Target, the integron-associated effector binding protein domain-containing protein of Kingella kingae: MMNTTTLPIFRVAGLAANIRAEHAAADLSALWQAWQQSSLQSDIRAFSRTIYCVYHQYQSNGDKQAVLGYLVPNDLDLPDAAADVWVLPQQYAVYELPDKQPESAWTMWAQLPDDVQTQRANKMDLESYPSFGLPKIYVGLVGQVEMTEEAL

Starting design, a 69-residue minibinder: DDPERLQYLLPLAPGALGDPAEFYRIKSAVETLIERARAAGEPELEEYYKENRDTMQYHFDDYQRRAAQ

This is the structural model for those sequences.
């Protein structure tokens, strides 16, 4: 049984990178390494310490863009080095990771069930890495999104 | 799924900064998480929720102050 949720539209700001289909692990590893070394972790006035990795701009050759960063207010002025992306209000299949390692997310993406793979919208996917608790991946699915208050 | 978990509440807050009724509804849900952590004797989790509540409040107050100018 697929565990699904919706998310509101929200803004993530951080470091952007092109993720090449044939070199995704290397490109993602480099992005995380750059994030770890970046002053953006302190320069961005974040809404929380949760780190998001947002995948978007999927190309026919399998390449995509990633933005690794924080949830920010809609109108926040960003440092010149920062990029942003707006998370889409989609249905998402949600999977909790077994540990806090980003590499475990990459394994989870590779092992998605076939019935989930056939429902993917391939518009936007994301990962969340909270400072307390286990990370999750959110697999964007085709379908309609109802406006809901998730907390209620 | 747990709708009171902070990870699902936080993404709602940036869009609510201009709507005090909605903001305080979200904040109330976070206050419930704080109370549950306190009652369960989980002080690290309680402090984690409190930090996020306070950060959320800071952004709300800042937004409202700027909107009033």
């Amino acid at each position: 049984m697929m565990n699904t949720t919706t998310l509101p539209i929200f803004r993530v700001a951080g470091l952007a990178a092109n993720i090449r289909a044939e070199h995704a692990a290397a490109d993602l590893s480099a992005l995380w390494q750059a994030w770890q070394q970046s002053s953006l972790q302190s320069d961005i006035r974040a809404f929380s310490r949760t780190i998001y990795c947002v995948y978007h701009q999927y190309q026919s050759n399998g390449d995509k863009q990633a933005v690794l960063g924080y949830l920010v207010p809609n109108d926040l002025d960003l440092p010149d080095a920062a990029a942003d992306v707006w998370v889409l209000p989609q249905q998402y299949a949600v999977y909790e990771l077994p540990d806090k390692q980003p590499e475990s997310a990459w394994t989870m993406w590779a092992q998605l069930p076939d019935d989930v793979q056939t429902q993917r919208a391939n518009k936007m996917d994301l990962e969340s890495y909270p400072s307390f608790g286990l990370p999750k991946i959110y697999v964007g699915l085709v379908g309609q999104v109802e406006m809901t208050e998730e907390a209620l | 799924d747990d709708p009171e978990r902070l990870q699902y509440l936080l993404p709602l807050a940036p869009g609510a900064l201009g709507d005090p009724a909605e903001f305080y509804r979200i904040k109330s849900a976070v206050e419930t998480l704080i109370e549950r952590a306190r009652a369960a004797g989980e002080p690290e989790l309680e402090e984690y929720y409190k930090e996020n509540r306070d950060t959320m409040q800071y952004h709300f107050d800042d937004y409202q102050r700027r909107a009033a100018q």

The site spanned strands and loops of the target. Pro8, Phe10, Phe47 and Leu71 offered a nonpolar surface to the binder's first helix, with Ser128, Lys136 and Tyr138 nearby. The binder's third helix also lay against target Phe47 and reached the target loop residues Arg45, Asp75 and Phe132.

All structures and binding outcomes here were computed, and none came from an assay. Each mutant was built from and compared with the baseline, the best design up to that point.

Note on Q7P: predicted binding went down sharply. In the first helix, binder Gln7 had hydrogen-bonded to target Ser128 and rested against target Pro130. The mutant could not be placed reliably on the target. Proline cannot make that side-chain bond and tends to distort helices, and either effect may have contributed. The edit was dropped.

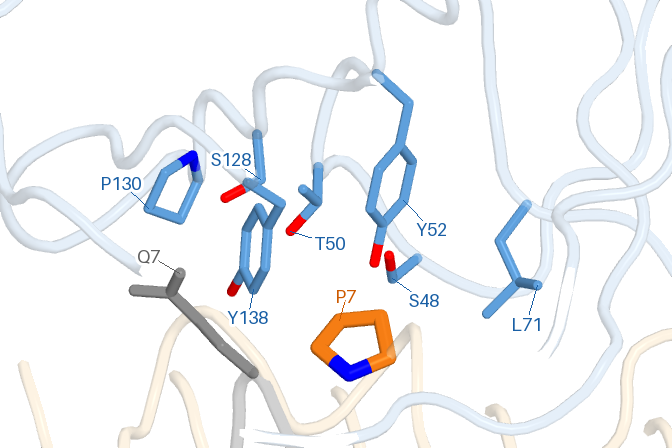
Q7P overlaid on the baseline's pose, with the old side chain gray, the new one orange, and target residues including Ser128 and Pro130 blue. Only one of the repeated predictions is pictured each time, with dashes for its possible hydrogen bonds; only those that persist from model to model count as bonds in the text.

Per the model, binding after Q7E moved upward relative to the baseline. Binder Glu7 kept the hydrogen bond to target Ser128 and traded the Pro130 contact for a hydrogen bond to target Tyr138 and a salt bridge with target Lys136. A carboxylate with glutamine's reach probably suited this cluster of hydroxyls and positive charge. Q7E entered the baseline.

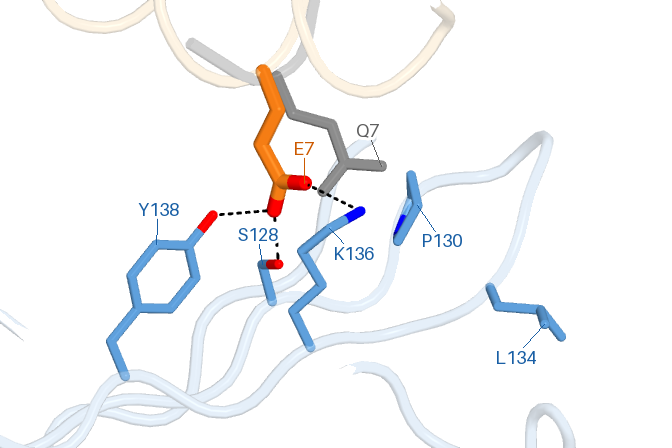
Q7E beside target Ser128, Pro130, Lys136 and Tyr138.

The thing to know about E7R is that it greatly weakened the modelled interaction. Where binder Glu7 had engaged target Ser128, Lys136 and Tyr138, the arginine mutant gave no trustworthy arrangement of the complex. A long cation may have been repelled by the lysine or crowded by its neighbours. Glu7 stayed.

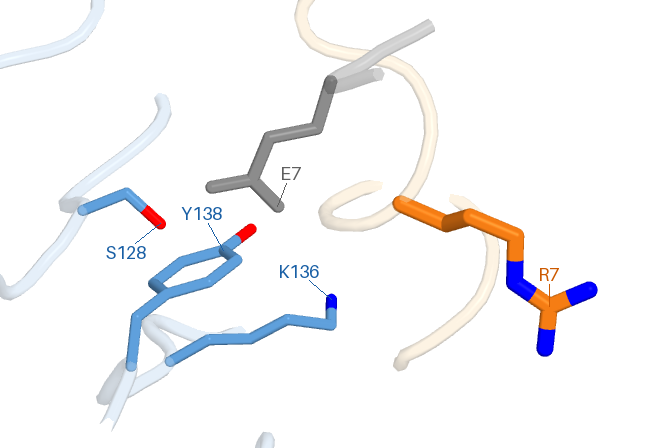
E7R overlaid on the baseline's pose, near target Ser128, Lys136 and Tyr138.

It seemed that Y24N, when placed in the baseline, was inconsequential for predicted binding. Neither tyrosine nor asparagine at this second-helix position made lasting contact with the target, which plausibly explained the indifference. Binder Glu7 gained some packing against target Tyr138, but the edit was not kept.

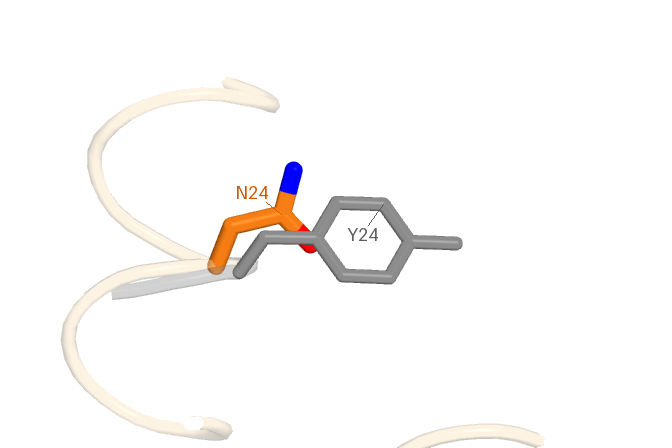
Y24N, with no target residue near enough to draw.

The Y48M mutant appeared in the model to bind far less strongly than the baseline. Binder Tyr48, in the third helix, had leaned on target Phe132, and methionine still did so, while binder His59 lost its packing against target Ala46. A flexible chain may have been a poor substitute for ring-against-ring contact. Tyr48 was retained.

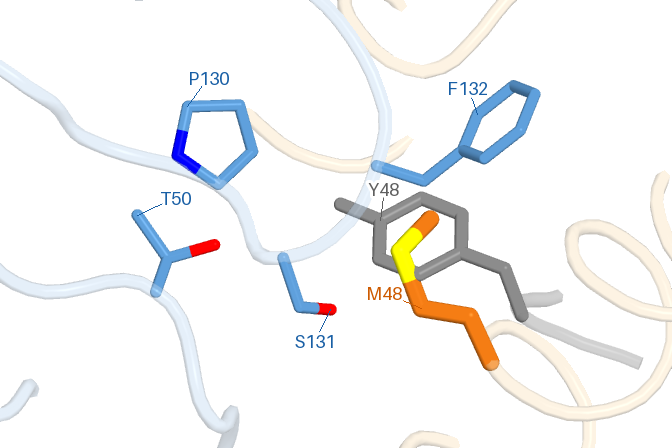
Y48M with target Thr50, Pro130, Ser131 and Phe132.

Note on M56Y: computed binding fell steeply. Both side chains reached target Phe47 from the third helix. Elsewhere, binder Leu10 picked up target Ser48, and binder Tyr8 lost target Leu7. The larger, stiffer ring may have shifted the binder, though these small changes did not explain the size of the loss. Met56 stayed.

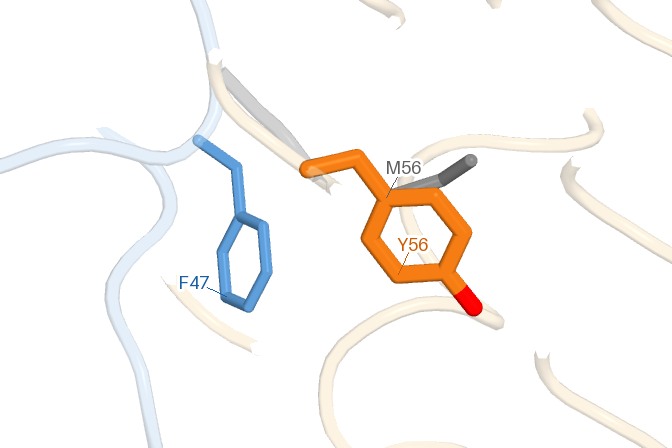
M56Y next to target Phe47.

Per the model, binding after the paired edits L45F and N52L moved far downward. In the third helix, binder Leu45 had sat against target Phe132, while binder Asn52 only grazed target Ser48. No dependable binding geometry emerged for the mutant. Added bulk at position 45 or lost polarity at 52 could have been responsible, and neither was tested alone. Both were discarded.

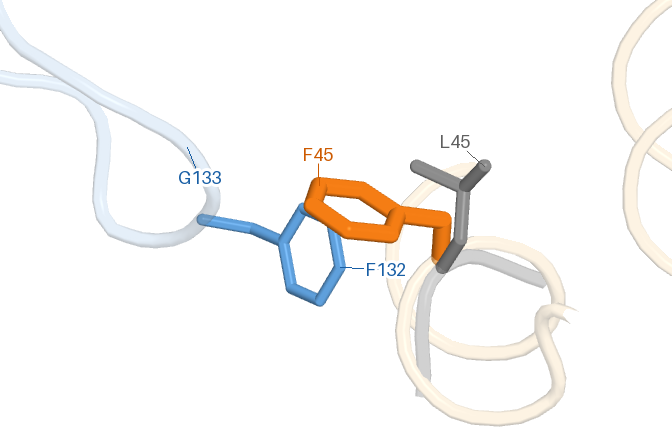
L45F overlaid on the baseline's pose, near target Phe132 and Gly133.

The thing to know about Y58F is that it left the predicted interaction about where it was. Binder Tyr58, in the third helix, had hydrogen-bonded to target Arg45, and phenylalanine lay against that arginine instead. The hydroxyl seemed dispensable with the ring still present. The baseline was unchanged.

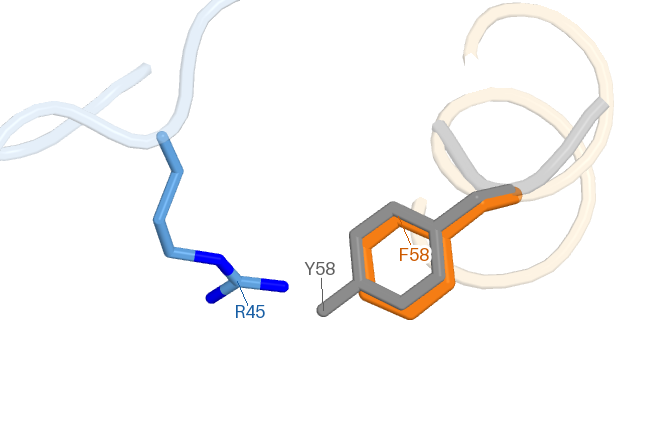
Y58F beside target Arg45.

It seemed that P11M, when placed in the baseline, was favorable to modelled binding. Binder Pro11, in the first helix, had touched target Pro8 and Phe10. Methionine kept both and extended to target Leu7 and Tyr52, suggesting that a longer, flexible hydrophobe filled this nonpolar patch more fully. Binder Tyr8 also exchanged target Thr5 for Pro8, and binder Ala29 met target Leu152. P11M was carried forward with Q7E.

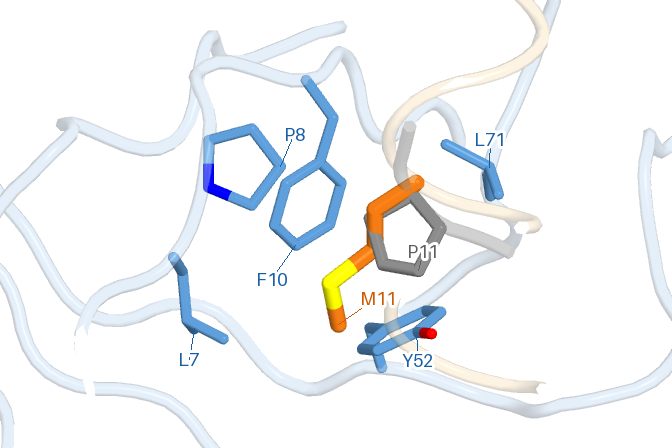
P11M among target Leu7, Pro8, Phe10, Tyr52 and Leu71.

The mutant carrying T55W and H59Y was predicted to bind much less strongly than the baseline. In the third helix, binder Thr55 had contacted target Phe47, whereas tryptophan found no steady partner. Binder Tyr59 kept the histidine's packing partners, but its hydrogen bond went to the backbone of target Arg45 instead of Ala46. The salt bridge from binder Asp62 to target Arg45 disappeared, as did contacts of binder Ala29 and Tyr63 with target Leu152 and Asp75, respectively. The added bulk may have fitted poorly along this target loop, though neither edit could be blamed alone. Both were dropped.

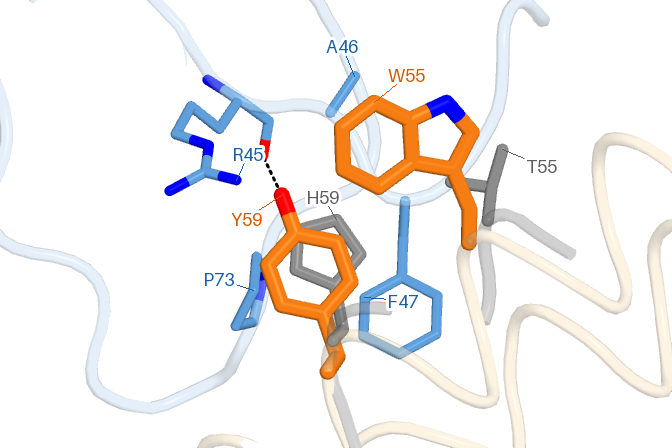
T55W and H59Y with target Arg45, Ala46, Phe47 and Pro73.

Note on R5H with L12Y: predicted binding stayed put. In the first helix, binder position 5 lost its hydrogen bond to the backbone of target Ala151, while binder Tyr12 kept leucine's contact with target Pro8 and added target Leu152. Among other shifts, binder Ala29 lost Leu152, and binder Glu7 recovered a salt bridge to target Lys136 that had lapsed in the baseline. Gains and losses may have cancelled, and neither edit was kept.

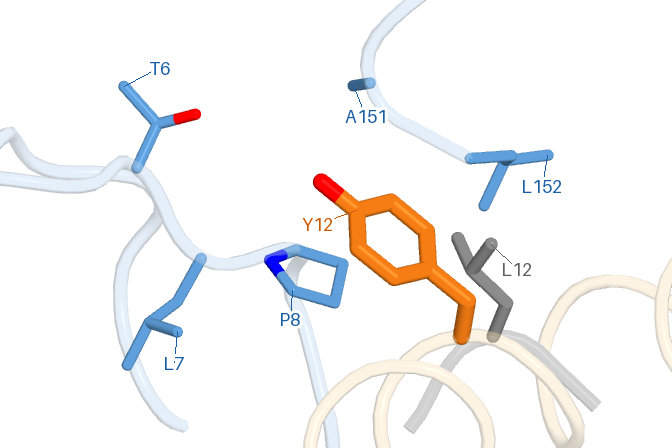
L12Y near target Pro8, Ala151 and Leu152.

Per the model, binding after P14A and E22R together moved upward. In the first helix, binder Ala14 preserved proline's contacts with target Phe47 and Leu71 and added a backbone-to-backbone hydrogen bond with target Asn74, perhaps because removing proline freed the main chain. In the second helix, binder Glu22 had only brushed target Leu152, and in the starting design it had sat near the like-charged target Glu149. Arginine formed a salt bridge with that glutamate.

Binder Asp1, Leu10 and Met11 also gained contacts with target Lys136, Phe47 and Leu71, respectively, while binder Arg66 lost its salt bridge to target Asp75. Either edit could have supplied the benefit, and both entered the baseline.

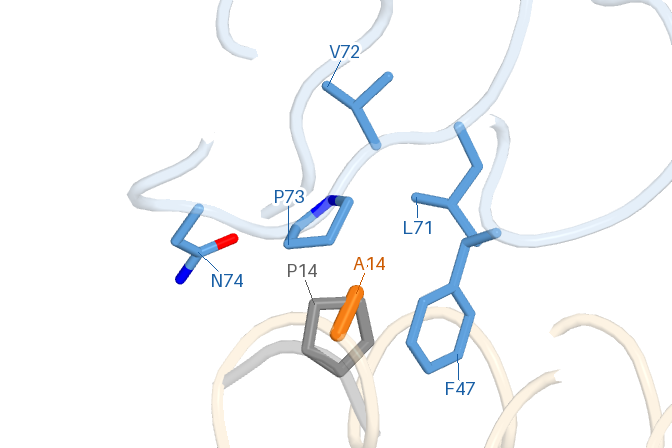
P14A with target Phe47, Leu71, Pro73 and Asn74.

The thing to know about Y63W is that it left the computed interaction essentially alone. Late in the third helix, binder Tyr63 had rested on target Asp75, and tryptophan hydrogen-bonded to it instead. Binder Arg5 also reached target Leu152. The new bond may have offered little over one with water, and the edit was not adopted.

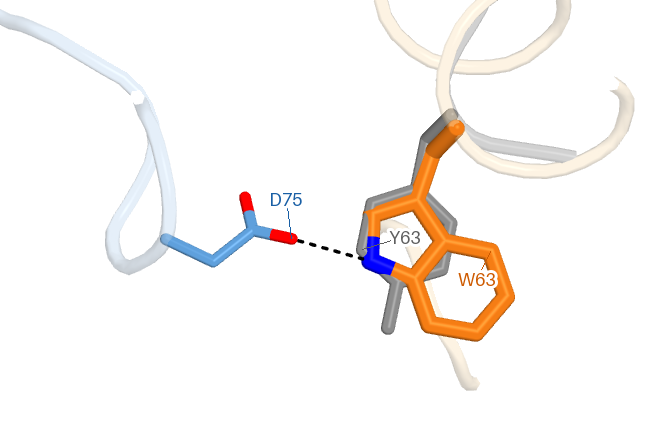
Y63W beside target Asp75.

It seemed that E44F, when placed in the baseline, made little difference to expected binding. Binder Glu44, in the third helix, had scarcely reached target Phe132. Phenylalanine settled against it, and binder Arg66 paired again with target Asp75. The contacts did not explain why these additions brought no gain. Glu44 stayed.

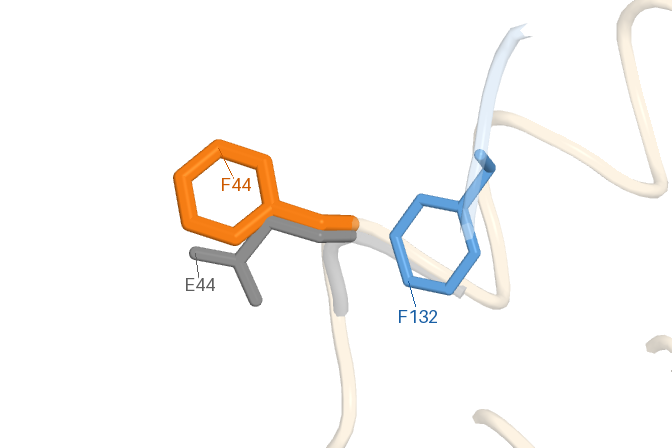
E44F next to target Phe132.

The Y8V mutant appeared in the model to bind about as strongly as the baseline. Binder Tyr8 had covered target Leu7 and Pro8 from the first helix, while valine reached only Pro8. Binder Met11 also contacted target Leu7, which may have made the ring redundant. The edit was set aside.

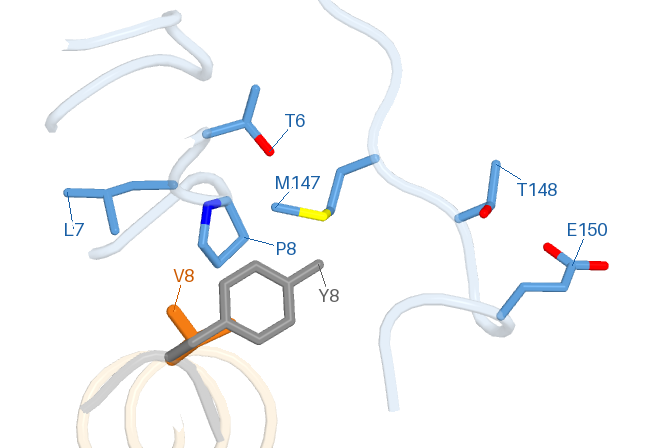
Y8V with target residues including Thr6, Leu7 and Pro8.

Note on A13G: predicted binding held steady. Removing this first-helix methyl group reduced the contact with target Phe47 to a slight touch, and the salt bridge between binder Arg66 and target Asp75 returned. The methyl apparently contributed little. The baseline kept Ala13.

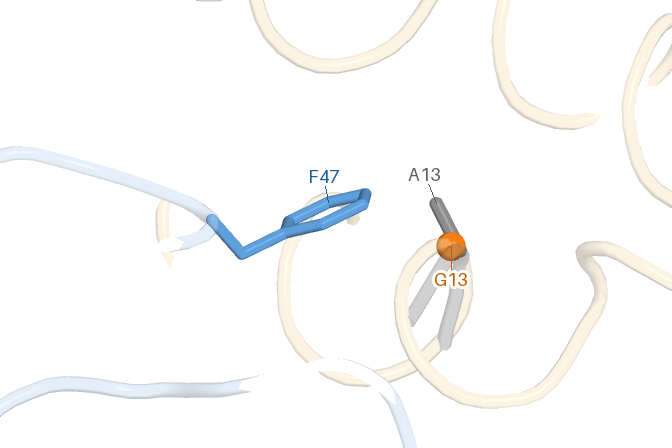
A13G beside target Phe47.

Per the model, binding after R5A and L12S moved neither up nor down. Binder Ala5 lacked arginine's hydrogen bond to the backbone of target Ala151, and binder Ser12 only skimmed target Pro8, where leucine had packed. Binder Asp1 and Glu4 lost their salt bridges to target Lys136, while binder Arg66 regained target Asp75. These first-helix contacts seemed secondary. Neither edit was kept.

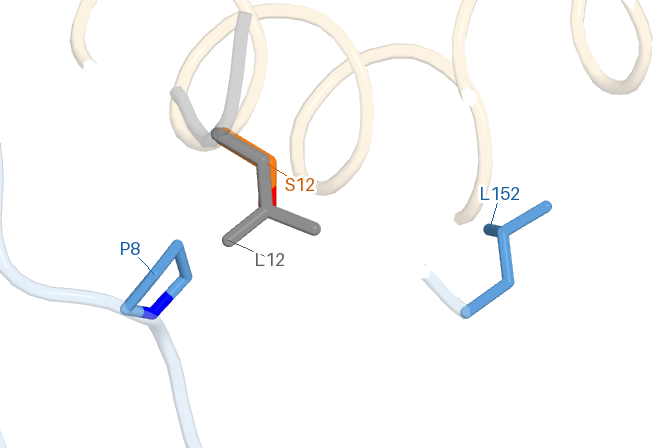
L12S near target Pro8 and Leu152.

The thing to know about E7M is that it left the predicted interaction roughly unchanged. In this baseline, binder Glu7 hydrogen-bonded only to target Tyr138, whereas methionine nestled against target Leu7, Tyr52 and Tyr138. Binder Glu4 took up a hydrogen bond to Tyr138, and binder Tyr58 lost its bond to target Arg45. Nonpolar packing and the neighbouring acid may have compensated for the missing carboxylate. Glu7 remained.

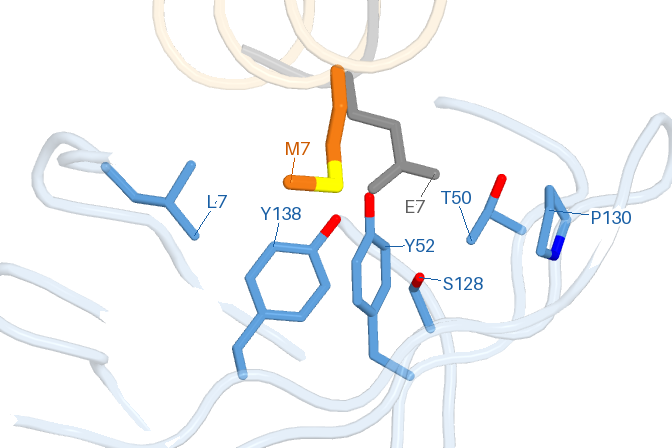
E7M among target Leu7, Tyr52, Ser128 and Tyr138.

The best design overall carried Q7E, P11M, P14A and E22R. Its interface was modelled with confidence, and it was predicted to bind far better than the starting design.

Final sequence: DDPERLEYLLMLAAGALGDPARFYRIKSAVETLIERARAAGEPELEEYYKENRDTMQYHFDDYQRRAAQ

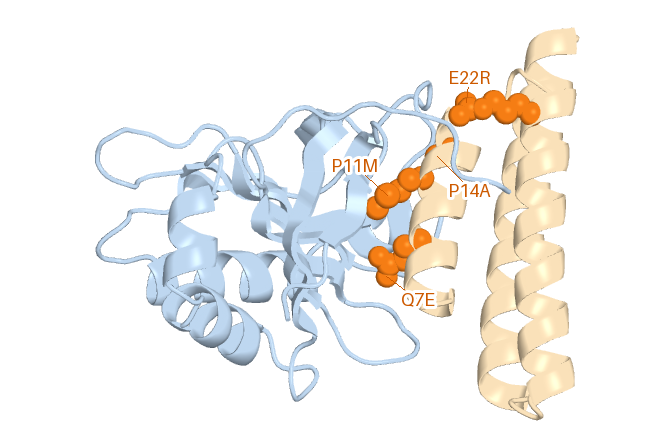
The whole final complex, with the target pale blue, the binder pale orange, and side chains that differ from the start as orange spheres.

For this target, the predictions favored a first helix with a long, flexible hydrophobe at binder position 11, spanning target Leu7, Pro8, Phe10, Tyr52 and Leu71. At binder position 7 they preferred glutamate to glutamine, with methionine doing about as well in the final background. They also favored binder Ala14 and Arg22 as a pair, one bonding to the backbone of target Asn74 and the other complementing target Glu149. In the third helix they favored keeping the aromatic binder Tyr48 against target Phe132 and the flexible binder Met56 against target Phe47. Binder positions 5, 8, 12, 13, 24, 44, 58 and 63 tolerated the edits tried without improving. The predictions argued against proline or arginine at binder position 7, methionine at 48, tyrosine at 56, and the combinations of L45F with N52L and T55W with H59Y.